Nanobody variants against a DUF4142 domain-containing protein from Ferruginibacter

The starting design is a 114-residue nanobody (VHH) modelled against a DUF4142 domain-containing protein from Ferruginibacter sp. Every structure and every outcome described here was computed; none has been tested at the bench. Residues are numbered sequentially along each chain, not by an antibody scheme.

Target sequence: MLTNATEINLEEIKLGKLAQQKGKLTVVKKLAEMMEDDYSKSMISLTALAREKSITIPNSLNHASEADYKELNNVPVSNFDLKYCDMMVNGHKVAIAMFEKDSTELNNPDIKQWAIATLPTLRKHLAHSILARAACEKIK

Starting nanobody sequence: QVQLVESGGGLVQVGGSLRLSCVVSGSISINYHIGWYRQAPGKRREMVADIRRYSGINYAGSVKGRFTISRDNAKKTSYLQMNNVKPEDTGVYYCRLISNGDYWGQGTQVTVSS

Co-folded model of the target and the binder:
Amino acid sequence: MLTNATEINLEEIKLGKLAQQKGKLTVVKKLAEMMEDDYSKSMISLTALAREKSITIPNSLNHASEADYKELNNVPVSNFDLKYCDMMVNGHKVAIAMFEKDSTELNNPDIKQWAIATLPTLRKHLAHSILARAACEKIK
Amino acid sequence: QVQLVESGGGLVQVGGSLRLSCVVSGSISINYHIGWYRQAPGKRREMVADIRRYSGINYAGSVKGRFTISRDNAKKTSYLQMNNVKPEDTGVYYCRLISNGDYWGQGTQVTVSS
Repeated sequence: MLTNATEINLEEIKLGKLAQQKGKLTVVKKLAEMMEDDYSKSMISLTALAREKSITIPNSLNHASEADYKELNNVPVSNFDLKYCDMMVNGHKVAIAMFEKDSTELNNPDIKQWAIATLPTLRKHLAHSILARAACEKIK
Repeated sequence: QVQLVESGGGLVQVGGSLRLSCVVSGSISINYHIGWYRQAPGKRREMVADIRRYSGINYAGSVKGRFTISRDNAKKTSYLQMNNVKPEDTGVYYCRLISNGDYWGQGTQVTVSS
């Protein structure tokens, strides 16, 4: 659980920084800023919990996350905004499913409670990502 | 530690169907890419289809509409359904997993006969 959450946070921060740099639409840049801010805050609480439980967590992107970053970074400028929004929609759907499972199946109450507390933020992220994607699709 | 076990290759008639399976064992990240690559004799290995967390399902243009990739996350298994196969689909098909590392299966031969 904590390793997976850490990997998600590290990747989302990196993708958010990239989208703030390369995004064109204001709604996309604001989405990316929200992602970086929220996942940075989540990373602080996650790191504290991992330290408390003596759980080792990663501090760099794994191979899959590096591939996702490269894929986004290599998208033509005209397609960047829509690609980032699509990635945020798909990625948050996966993350929500994971946290919903973990909130019901984990035995450690502190980790379980952390997962439950995180779900509203993930659902907010998904909703904003869908709206931003719709804005990108209107602009051809 | 991470192992990929492929099955389902063999001989298939032009226009026929074949289903490949790849079972992943070992500890892997939730953020993983799984897919299928192929190599025809004398050709470079090429992507056929994959599933990525953020990008979803991707196909090579040459197989779009004929092949379907899927996965069963509970079984950590990927499937490649090959329909309406053509002679150019002949080759060795490899399962690839990108997770906390980059892993390949040993490959399974698919031969399309007329």

The nanobody sat on a largely helical face of the target, where acidic residues (E7, E11, E12, D68, E71) lie among greasy ones (I8, L15, M87, M88, V94, M98). All three of its binding loops took part. In CDR1, S29 hydrogen-bonded to E7, the backbone of I30 to N4, N31 to E11, S65 and D68, and H33 to D68. In CDR2, R52 formed a salt bridge with E71, R53 packed against I8 and V94, Y54 spread over E11, E12, L15, D68, M87, M88 and G91, and S55 hydrogen-bonded to E71 and K83. In CDR3, I98 rested on H63 and A64, while S99 and N100 held that stretch through backbone hydrogen bonds. This design was the first baseline.

The first variant carried two CDR1 edits, N31R and H33R. Together they were predicted to be strongly damaging, so the baseline stayed. N31 had bonded to E11, S65 and D68, and H33 had bonded to D68 and packed on A64; with both arginines in place, the model could no longer position the nanobody reliably. Positive charge should suit these acids, so the old contacts don't explain the failure, and the two edits can't be separated.

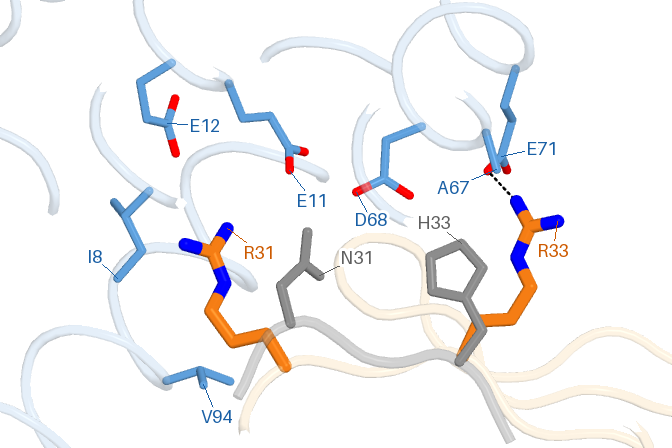
Close-up of N31R and H33R, with the old side chains in gray, the new ones in orange and target residues, including E11, D68 and E71, in blue. In every panel, a dashed line is a polar contact in that particular model; the text counts only contacts that most of the models share.

The next variant, R52L in CDR2, scored below the baseline and was dropped. R52 had paired its positive charge with target E71; L52 made only slight contact with D68 and E71. Nearby, R53 lost its packing on I8 and its bond to the backbone of G91. The likely reason is that leucine has no charge to offer an acidic partner.

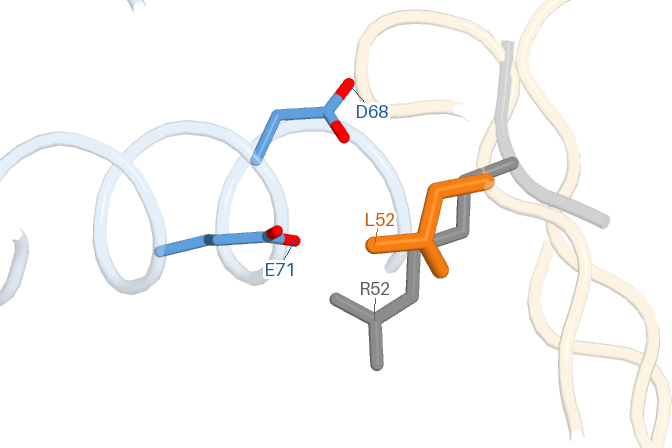
Close-up of R52L beside target residues D68 and E71.

G56I in CDR2 and N100S in CDR3 were tried together, and predicted affinity fell far below the baseline, which was kept. G56 had only grazed N90, while the backbone of N100 had bonded to H63. Neither contact survived in a trustworthy pose. Isoleucine's added bulk at a glycine position may have been part of the trouble, but the pairing leaves that open.

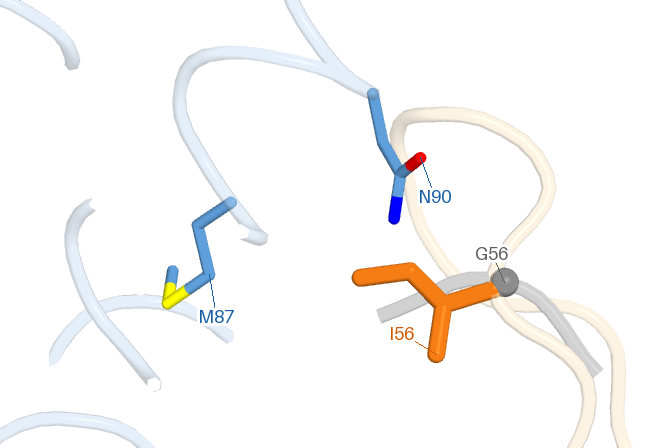
Close-up of G56I laid onto the earlier design's pose, near target residues M87 and N90.

N31Y, in CDR1, was predicted to be damaging, and the baseline did not change. N31 had bonded to E11, S65 and D68; Y31 packed on M98 instead. I30 also lost its packing on N4, H33 its bond to D68, and R53 its bond to the backbone of G91. One greasy contact probably did not repay the loss of several polar ones.

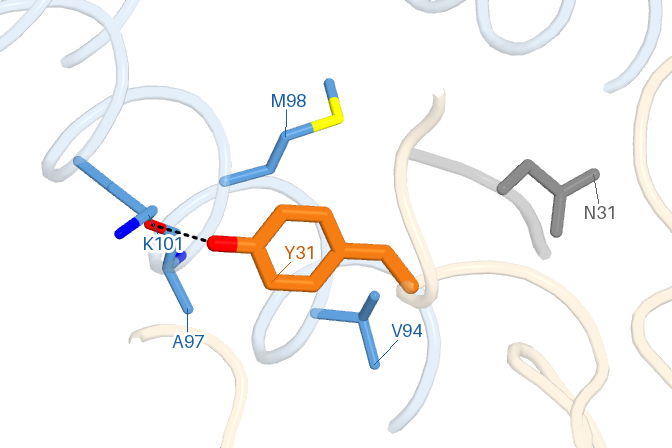
Close-up of N31Y, with the old binder laid onto the new pose, near target residues V94, A97, M98 and K101.

At the tip of CDR2, Y54R was predicted to be advantageous and became the new baseline. Y54 had covered a broad patch and bonded to E12. R54 formed salt bridges with E11, E12 and D68, packed on D68 and M87, and bonded to the backbone of M87, while its own backbone kept the bond to N90. S29 lost its bond to E7 and N31 its bond to E11, yet the variant still came out ahead, plausibly because arginine's charge suits this acidic cluster.

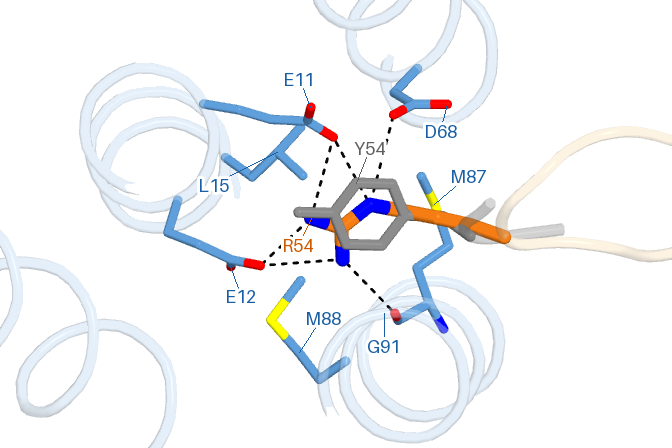
Close-up of Y54R among target residues E11, E12, D68 and M87.

G101S, a small edit in CDR3, left predicted affinity about where it was, and the baseline stood. Both G101 and S101 made only marginal contact with H63, which fits the lack of any clear effect.

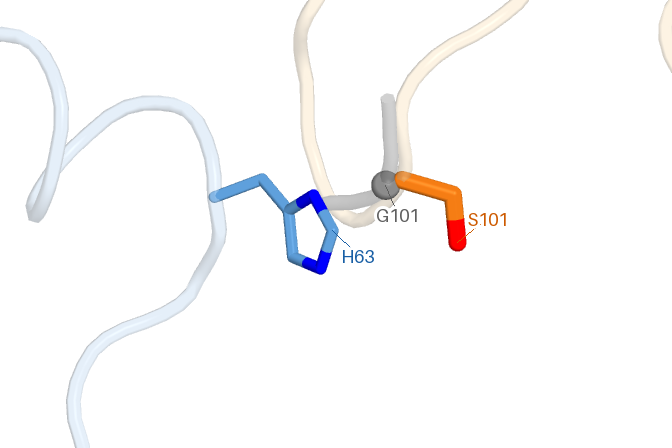
Close-up of G101S near target residue H63.

S99I, also in CDR3, scored below the baseline and was not kept. The paired backbone bonds between this position and A64 remained, since they do not depend on the side chain. What disappeared was elsewhere: H33 lost its packing on A64 and A67 and its bond to the backbone of A64. The bulkier isoleucine may have shifted the fit around H33.

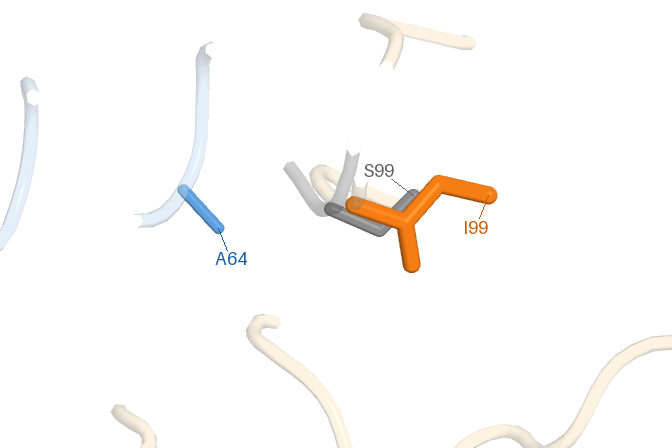
Close-up of S99I near target residue A64.

Position 31 came up again with N31L, and predicted affinity dropped far below the baseline, which held. In this baseline N31 packed on V94, whereas L31 had no lasting contact with the target. A greasy side chain might have been expected to suit V94, so the contacts account for the loss only in part.

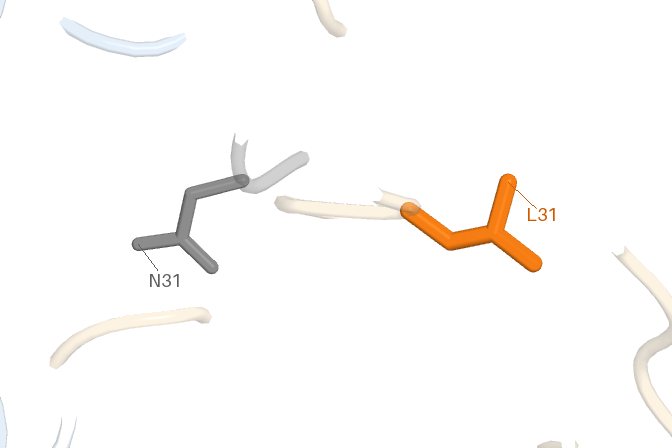
Close-up of N31L, with the old binder laid onto the new pose and no target residue close enough to be drawn.

S29Y in CDR1 and R53T in CDR2 were made together, and the pair was predicted to be strongly advantageous, giving a new baseline. S29 had merely brushed N4; Y29 packed on E7, I8, N62 and A64 and bonded to E11 and to the backbone of E7. R53 had formed salt bridges with E11 and D68 and a bond to S65, all of which T53 gave up for packing on V94. Tyrosine's large, aromatic and still polar side chain probably helped, but this variant alone can't divide the credit.

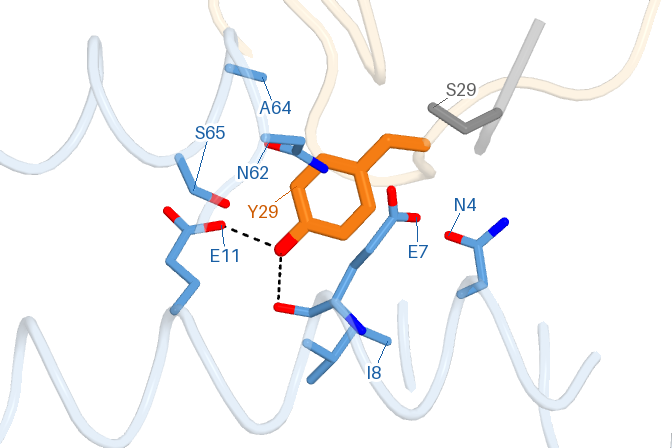
Close-up of S29Y among target residues E7, I8, E11, N62 and A64.

D102E in CDR3 was predicted to be tolerated, with no meaningful change, and the baseline remained. D102 had packed on H63, and E102 scarcely reached it, while I30 gained packing on N4. Both side chains carry the same negative charge, consistent with a neutral result.

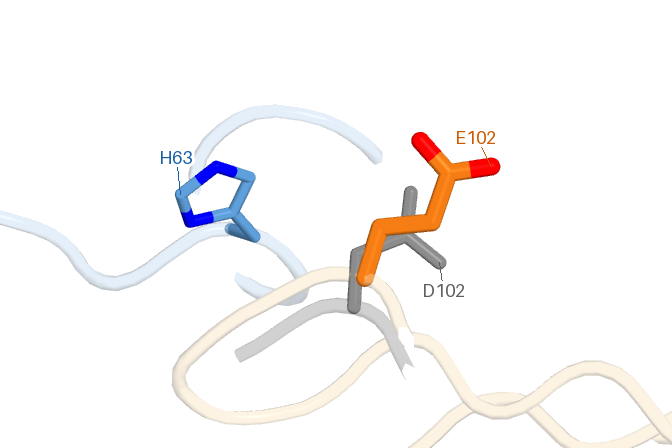
Close-up of D102E near target residue H63.

G101S was then repeated on this newer baseline. This time predicted affinity rose, and the edit was carried forward. S101 itself still made only marginal contact with H63, but its neighbors changed: N100 formed paired backbone bonds with H63, and the backbone of D102 bonded to H63 in place of its former packing. The benefit seems indirect, perhaps through a loop that is less flexible without the glycine.

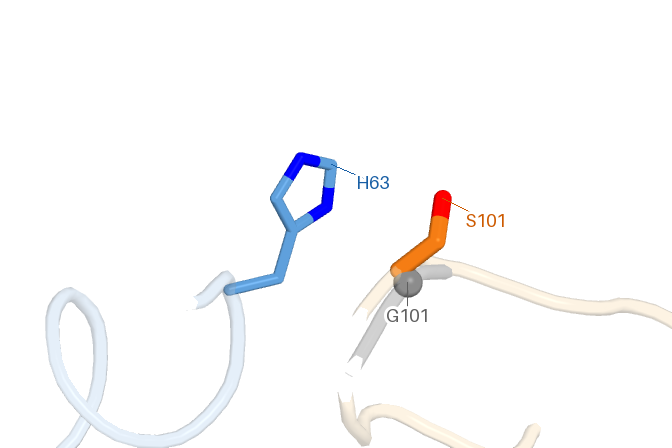
Close-up of G101S on the newer baseline, near target residue H63.

H33I in CDR1 was predicted to be severely damaging, so the baseline was retained. H33 had packed on A67 and bonded to D68; I33 only skimmed A67, and the backbone of I28 lost its bond to N4. Isoleucine cannot hydrogen-bond through its side chain, which would leave D68 without that partner.

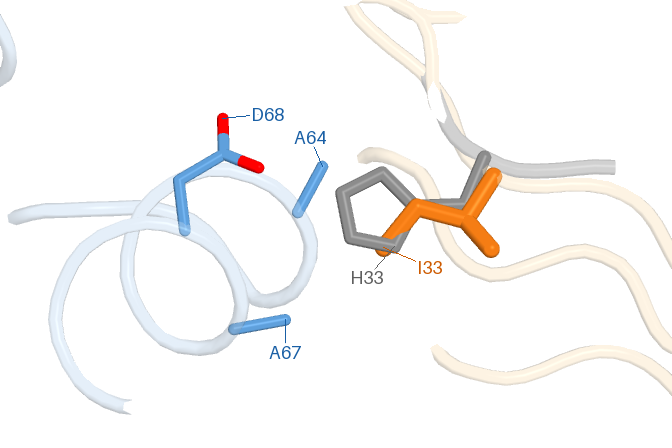
Close-up of H33I near target residues A64, A67 and D68.

With S55A in CDR2, predicted affinity decreased and the baseline was unchanged. S55 had bonded to E71 and K83, whereas A55 kept only a backbone bond to K83. H33 gained contacts with A64, but N100 and D102 lost their backbone bonds to H63. Losing the serine hydroxyl is the simplest explanation.

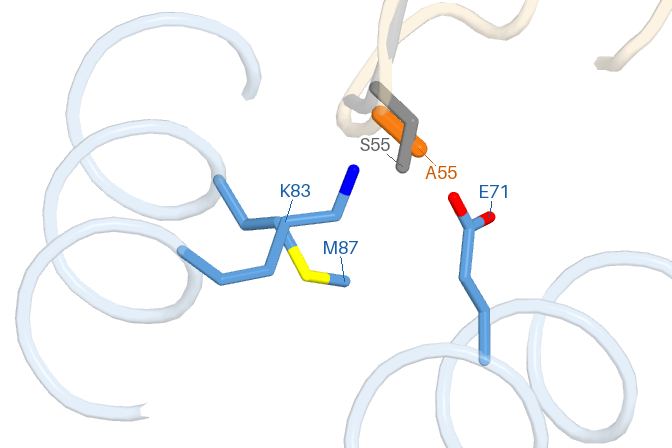
Close-up of S55A near target residues E71, K83 and M87.

Y29S and R54Y together returned two positions to their starting residues. The variant scored below the baseline and was set aside. S29 kept bonds to E7 and N62 but lost the packing on I8 and A64 and the bonds to E11 and S65. Y54 regained its broad packing and a bond to E12 but gave up the salt bridges with E11, E12 and D68. Lost aromatic bulk and lost charge could each have contributed; the pair does not say how much.

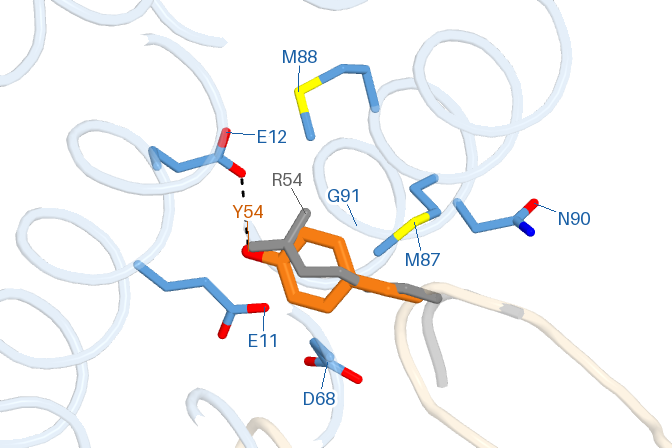
Close-up of R54Y among target residues E11, E12, D68, M87 and N90.

Y29L in CDR1 and S99G in CDR3, tried as a pair, were predicted to be very damaging, and the baseline stood. Y29 had packed widely and bonded to E11, S65 and the backbone of E7, while L29 packed only on E7. G99 kept the paired backbone bonds with H63 and A64. The contacts point toward leucine's missing polar group, though a flexible glycine could also have hurt.

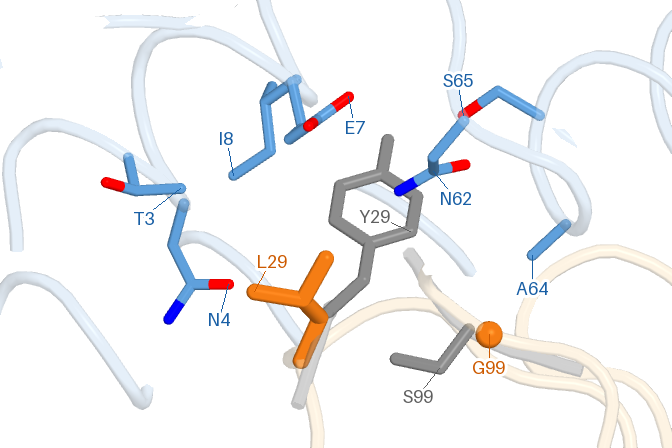
Close-up of Y29L and S99G, with target residues including E7, I8, N62 and A64.

T53R put arginine back in CDR2, and predicted affinity fell far below the baseline, which was kept. T53 had only packed on V94. R53 recovered salt bridges with E11 and D68 and a bond to S65, yet Y29 lost its packing on E7 and its bond to that residue's backbone. Arginine's size may have disturbed the tyrosine beside it.

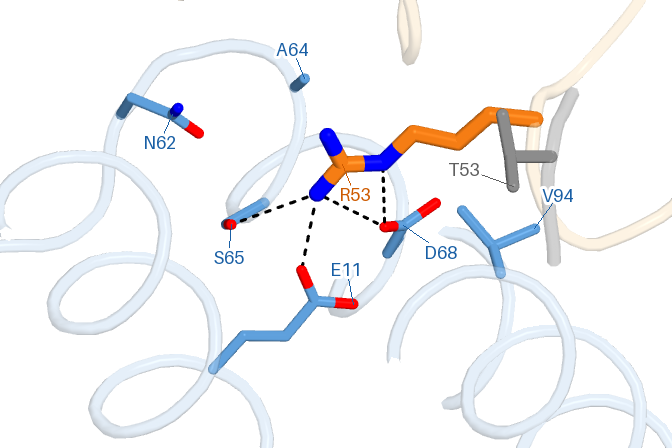
Close-up of T53R near target residues E11, S65, D68 and V94.

The baseline at this point is the overall best, predicted to bind far better than the starting design. It differs from the start by S29Y, R53T, Y54R and G101S.

Final nanobody sequence: QVQLVESGGGLVQVGGSLRLSCVVSGSIYINYHIGWYRQAPGKRREMVADIRTRSGINYAGSVKGRFTISRDNAKKTSYLQMNNVKPEDTGVYYCRLISNSDYWGQGTQVTVSS

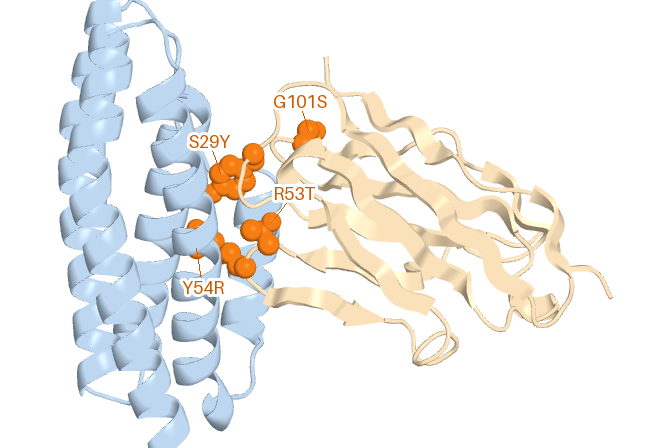
The whole final complex, with the target in pale blue, the nanobody in pale orange and the side chains that differ from the start as orange spheres.

Taken together, the predictions favor a binder that answers this target's acids with a few well-placed polar and positive groups. Position 54 favors arginine, facing E11, E12 and D68, and position 52 favors arginine opposite E71. Charge is not welcome everywhere, though: at position 53, once Y29 is present, small threonine is strongly preferred over arginine. Position 29 appears to want a large aromatic side chain that can also hydrogen-bond, as tyrosine does with E7, E11 and S65, although it was only ever changed alongside another residue. Position 33 favors histidine over isoleucine, keeping a polar partner for D68, and position 55 favors serine's hydroxyl near E71 and K83. At position 31, asparagine was preferred to tyrosine and leucine; arginine there was tried only together with H33R.

In CDR3, the predictions favor protecting the backbone bonds to H63 and A64. That argues against bulky isoleucine at 99, and it supports serine at 101 in the final setting, where the same edit had been neutral earlier. G56I and N100S are best avoided as a pair, with the blame unassigned. The broader lesson is to judge each edit by what it does to its neighbors as well as by the contacts it adds.